# Tuning a nanobody against a DUF3145 protein

The target is a DUF3145 domain-containing protein, possibly just one domain of it. The site is a patch where the start of a helix meets neighboring loops.

Target sequence: MSTSELTSGVVYIHSAPGAVCPHVERAVADVLGTRCALRWTAQPAAPGQLRAEYVWSSAPGTGARLAAALLAWPILRFEITEDPSAGVDGERFSHVPDLGLWRGRTGANGDIVVGEDQLRTLVAECRDAESFRHRATELLGSSWDEALEPFRSSGEGPPVERLHSVG

Starting nanobody (VHH): QVQLQESGGGLVQAGGSLRLSCAASGTTSSINDNGWYRQAPGKERELVAGILDDGTTFYADSVKSRFTISRDNAKNTVYLQMNSLKPEDTAVYYCAASGTDPDYEEYWGQGTQVTVSS

Co-folded model of the target and the binder:
Amino acid sequence: MSTSELTSGVVYIHSAPGAVCPHVERAVADVLGTRCALRWTAQPAAPGQLRAEYVWSSAPGTGARLAAALLAWPILRFEITEDPSAGVDGERFSHVPDLGLWRGRTGANGDIVVGEDQLRTLVAECRDAESFRHRATELLGSSWDEALEPFRSSGEGPPVERLHSVG
Amino acid sequence: QVQLQESGGGLVQAGGSLRLSCAASGTTSSINDNGWYRQAPGKERELVAGILDDGTTFYADSVKSRFTISRDNAKNTVYLQMNSLKPEDTAVYYCAASGTDPDYEEYWGQGTQVTVSS
């Protein structure tokens, strides 16, 4: 008999074509088991595309399920956070169309943490400083952060309400 | 104001091909993105394919590699080439268009029937 064990997080949709927005809403709602309507606003960093943020609370592991559902639309730029919970590390997911999906574990303060197995693998497999530096940078998600920063910092465009009428 | 008119639907045997066209008229300079949707009886309308202002395309998993969206800007026409058609592709197909500014609008055509017989 389980007690309620919940974590929380945020879905950040940094860019989505208007045509995909209802599918994003359905994917998020299906994973969370609830209806959700996201507040879409124009994304200045990608004219013609929209952004939204949605705070969620659900079981541990929900961040991974959200990321998997949103990957049905590789055109999306998105991030998902899941707070740490009892016995479960926090996670962060970042997706950029040209780079794919990055996944990292997070500590209580939100910093990316590297597992010892991941680091041992880099030490064992990399034959020079350049390859080590490259793989360490990928492990930390630096390329995703660089690609996403313009979308994070651009501010919000005006709200778009017509999306709720598309099936 | 933008008006969209689909054409090219019809009856085709499984494995066959059709090309749908969507001609846009009116203030077409306000259009940024185009898309094709379909709705089978008793089902929700679903996105099939889209094309962004910069020409980037995207597809639903169910039609990827079989359908191709394209746009001829000189003719203000968007196409959906449908190959290797299956009975489950049977639906009314709608074209849609959307813009980018604060007065962002979404326009729809009347739809064209595609029926794929086994």

Numbering runs straight along each chain, with no antibody scheme. All structures and binding effects here are computed rather than measured, so they may be mistaken.

The starting interface is mostly hydrophobic. The nanobody's framework L47 lies against target A19, H23 and W73. In CDR2, L52 rests on target P17, while F58 covers target P17, A19, V20 and I75. Mutations are always in the nanobody, and each variant is compared with its parent, the best design up to that point.

## CDR1 and the CDR2 contact patch

S29F replaces a CDR1 serine that has no steady contact with the target. After this mutation, predicted affinity is much lower, and the variant has no reliable bound pose. No lost contact explains this, though a large hydrophobic ring might disturb the loop.

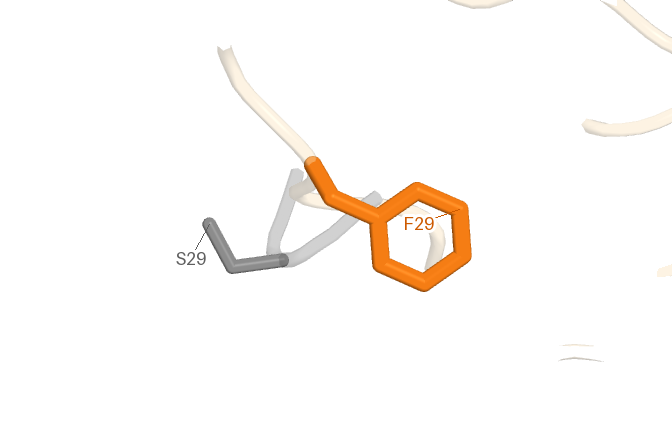
S29F on the parent's pose, with no target residue near enough to draw; close-ups show old side chains in gray, new ones in orange and target residues in blue. Here and below, any dashes link polar atoms that lie close in one sampled model; the discussion ignores those that don't recur across predictions.

F58V/Y59N/E106R changes the ring covering target P17, A19, V20 and I75, a tyrosine that grazes target W73, and a CDR3 glutamate with no lasting contact. This variant is expected to lose a great deal of affinity, and its placement becomes uncertain. Valine probably cannot span the patch as phenylalanine does, but the other mutations may share the blame.

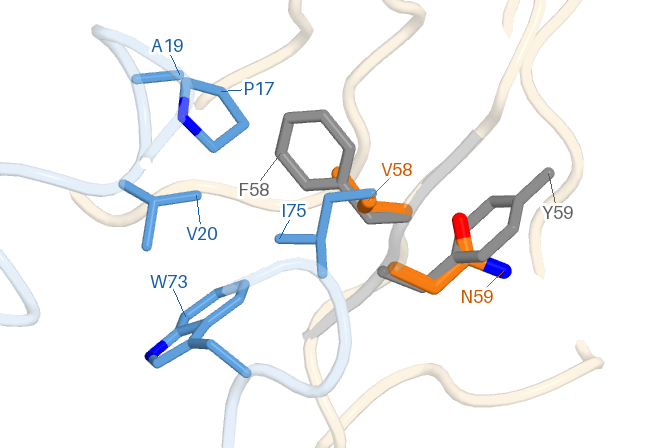
F58V/Y59N on the parent's pose, with target P17, A19, V20, W73 and I75.

L52I rearranges the side chain resting on target P17. The variant shows much poorer predicted binding, with no dependable pose. Isoleucine branches closer to the backbone than leucine, which may fit badly in this parent, though the contacts give no clear explanation.

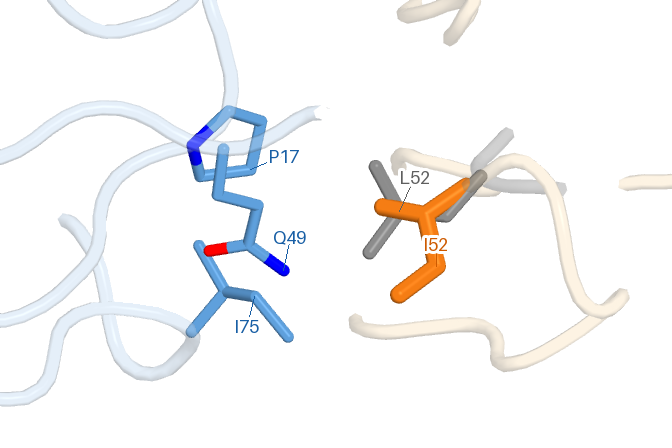
L52I beside target P17, Q49 and I75.

F58W enlarges the ring over target P17, A19, V20 and I75. In this binder, it is predicted to impair binding severely, and no convincing complex emerges. Since this is a single mutation, it suggests that the patch suits phenylalanine's size and shape better than the bulkier indole.

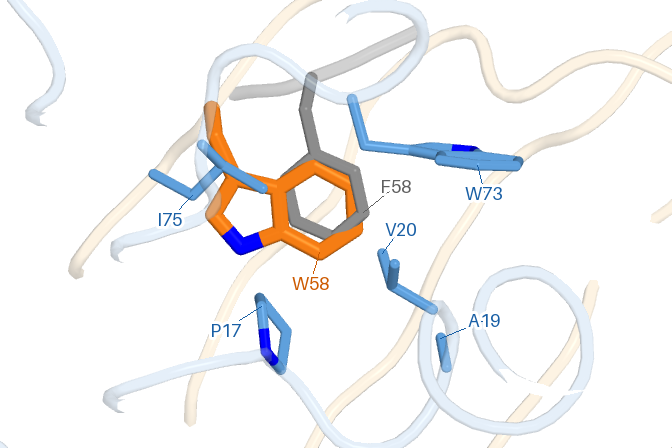
F58W with target P17, A19, V20, W73 and I75.

## CDR3 and the edges of the site

Y104F removes the hydroxyl from a CDR3 tyrosine that makes no steady target contact in the starting design. After this change, computed affinity is far lower and the pose is unreliable. The hydroxyl might help organize the loop, but the contacts do not say.

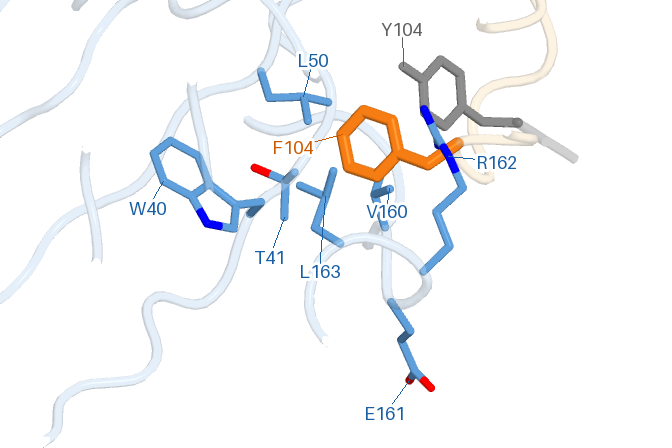
Y104F on the parent's pose, near target residues including L50, V160 and R162.

D53T/T56S alters two CDR2 residues: D53 has no regular partner on the target, and T56 only brushes target I75. The variant is predicted to lose much of its affinity, and it has no settled binding position. Aspartates often stabilize turns, so losing D53 could matter, but neither mutation is tested alone.

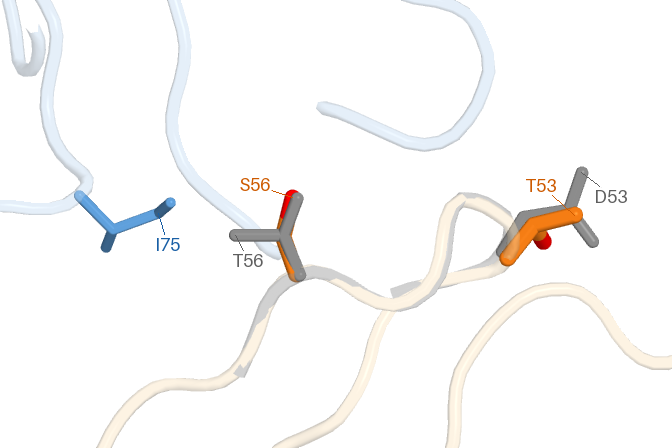
D53T/T56S on the parent's pose, with target I75.

N32F/S98T/E105D changes a CDR1 residue and two in CDR3, none in steady contact with the target. It shows far poorer modelled binding and cannot be placed with confidence. The contacts offer no reason, and no single mutation can be blamed.

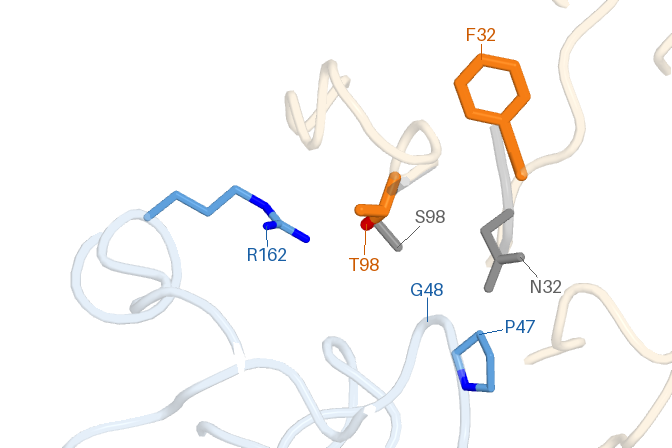
N32F/S98T on the parent's pose, near target P47, G48 and R162.

L52F/S98F/Y104M replaces the leucine on target P17 along with two CDR3 residues that lack stable contacts. Together, these mutations sharply impair predicted binding and leave the pose uncertain. Crowding at P17 is plausible, although the CDR3 changes could also contribute.

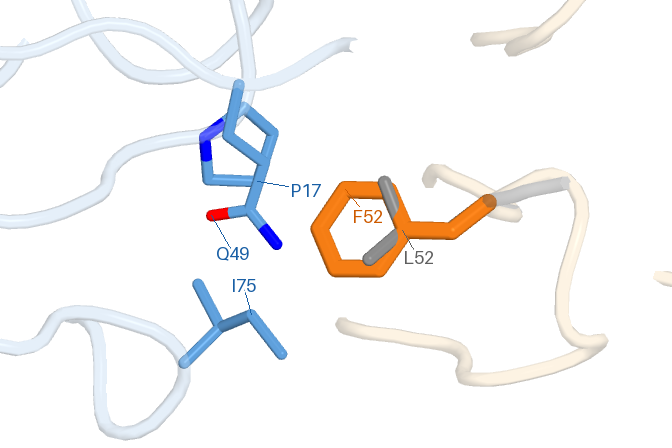
L52F on the parent's pose, with target P17, Q49 and I75.

Y104P swaps the same CDR3 tyrosine, which has no firm hold on the target, for proline. Afterward, predicted affinity is much lower, again without a trustworthy pose. Proline removes the phenol and constrains the backbone, and either could unsettle the loop.

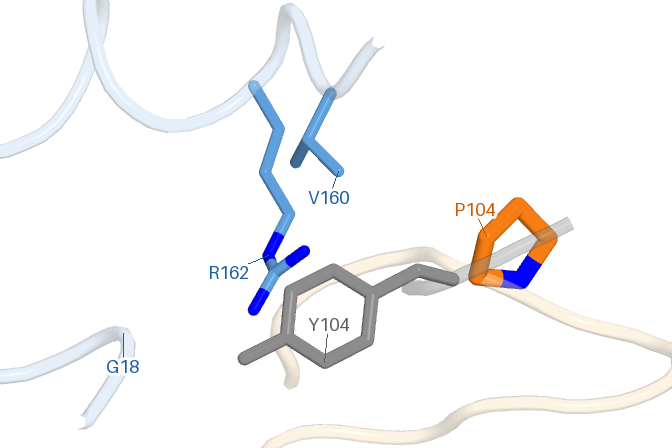
Y104P on the parent's pose, near target G18, V160 and R162.

P102E replaces a CDR3 proline that has no consistent target contact. The variant is expected to lose affinity heavily, and no reliable complex is found. It may loosen the loop or add unwelcome charge to an already acidic stretch. The starting design remains the parent.

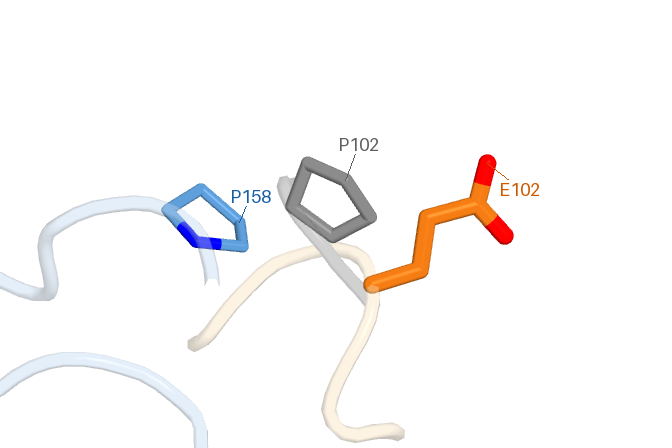
P102E on the parent's pose, near target P158.

## Around P17 and the start of the target helix

D33E/T56S/S98Y changes a CDR1 aspartate that grazes target G48, the threonine that brushes target I75, and a CDR3 serine without steady contact. The variant shows better predicted binding and becomes the parent. E33 lies against target P17 and hydrogen-bonds to the backbone of target G18 and A19. Backbone NH groups at the start of a helix are good partners for a carboxylate, and glutamate's extra methylene probably provides the reach.

S56 still only skims target I75, and Y98 has no steady contact. Elsewhere, nanobody N32 gains packing and a backbone hydrogen bond with target G48, and nanobody R45 meets target V166. E33 is the likeliest contributor, but this variant does not isolate it.

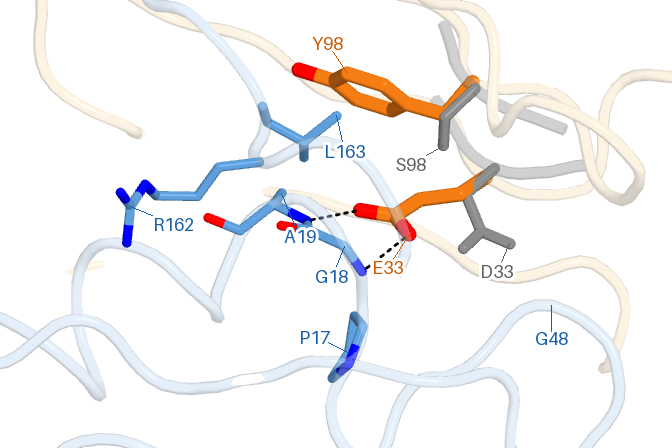
D33E/S98Y with target P17, G18, A19, G48, R162 and L163.

L52F, now alone, replaces the leucine on target P17. When introduced into this parent, it greatly impairs predicted binding, and the pose becomes unreliable. As with the earlier variant containing F52, the ring may be too large for the space.

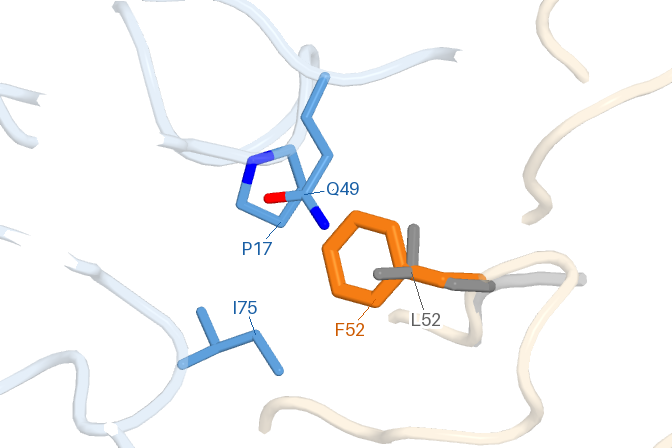
L52F on the parent's pose, beside target P17, Q49 and I75.

L52I is tried again on the current parent, where leucine still rests on target P17. After the mutation, predicted affinity is higher, and it is carried forward. I52 touches both P17 and I75 of the target, and nanobody S56 now settles against I75 too. Nanobody N32 loses its hydrogen bond to target G48, and Y104 loses a contact it had picked up with target V160.

The same mutation was strongly unfavorable in the starting design, so its effect depends on context. Perhaps E33's grip on the helix positions CDR2 so that isoleucine can bridge P17 and I75.

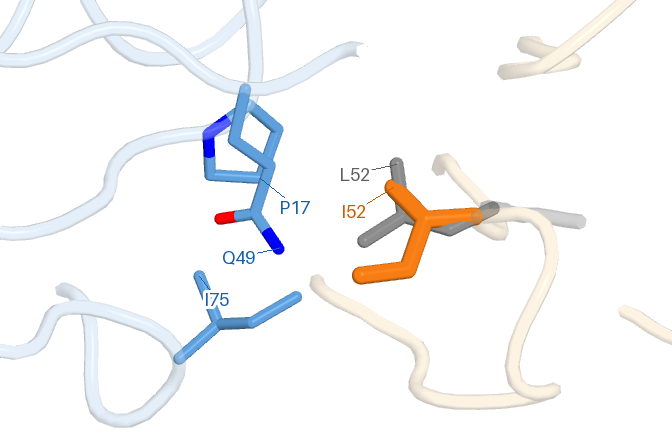
L52I in the D33E/T56S/S98Y parent, with target P17, Q49 and I75.

Y98R/G99D replaces a tyrosine that, in this parent, lies against target H164, and a glycine with no steady contact. The variant is predicted to gain affinity and becomes the parent. R98 rests on target G18, while D99 has no lasting target partner. Nanobody Y104 gains target L50, and Y37 loses target V166. Arginine's long, flexible chain may lie well over glycine's exposed surface, or D99 may reshape the loop; the two effects cannot be separated.

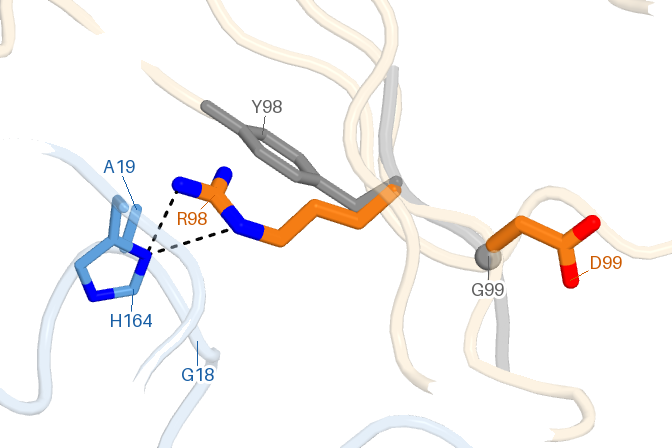
Y98R/G99D with target G18, A19 and H164.

E33D/D53N/Y104F shortens the glutamate that contacts target P17, G18 and A19, neutralizes an aspartate with no steady contact, and alters the tyrosine now lying on target L50 and V160. The variant shows much poorer predicted binding and is dropped. D33 loses the backbone hydrogen bonds and only grazes target P17, while N53 just brushes target P47. F104 has no stable contact, and I52 loses target I75. This fits the idea that position 33 needs glutamate's reach, though Y104F was also harmful alone in the starting design.

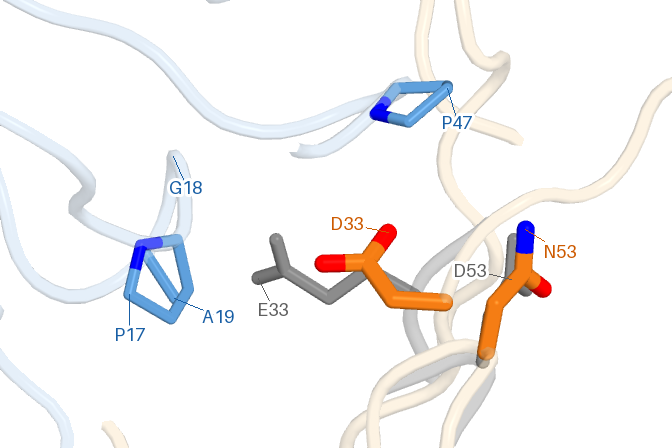
E33D/D53N with target P17, G18, A19 and P47.

## What the target asks of a binder

The best design carries D33E/L52I/T56S/S98R/G99D. It is predicted to bind far better than the start, with a confidently modelled interface.

Final sequence: QVQLQESGGGLVQAGGSLRLSCAASGTTSSINENGWYRQAPGKERELVAGIIDDGSTFYADSVKSRFTISRDNAKNTVYLQMNSLKPEDTAVYYCAARDTDPDYEEYWGQGTQVTVSS

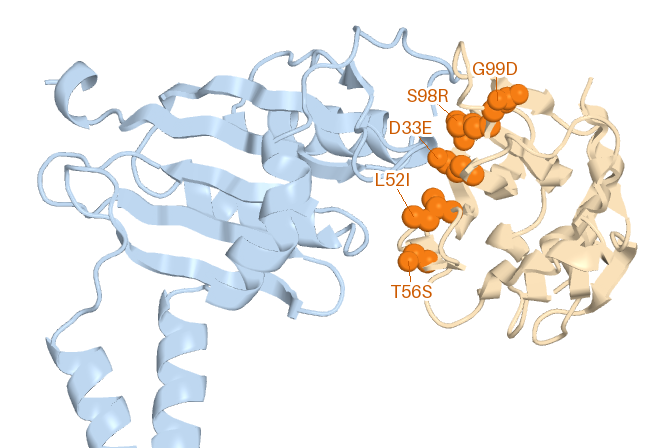
The final complex, with the target in pale blue, the nanobody in pale orange and side chains that differ from the start as orange spheres.

The predictions favor a closely fitted hydrophobic core: nanobody F58 over target P17, A19, V20 and I75, L47 against target A19 and W73, and I52 bridging target P17 and I75, with a small S56 alongside. Beside this core, they favor a carboxylate at position 33 long enough to reach the backbone of target G18 and A19. Isoleucine at 52 is favored only in the background carrying D33E/T56S/S98Y and its descendants.

Around the rim, the modelled nanobody places R98 on target G18, N32 and T100 on target G48, and Y104 on target L50 and V160, while K64 hydrogen-bonds to the backbone of target A72.

The predictions argue against a ring at 52, resizing F58, shortening E33 and replacing Y104, although some of that evidence comes from combined mutations. They also favor leaving S29 and P102 as they are, even though neither holds the target directly.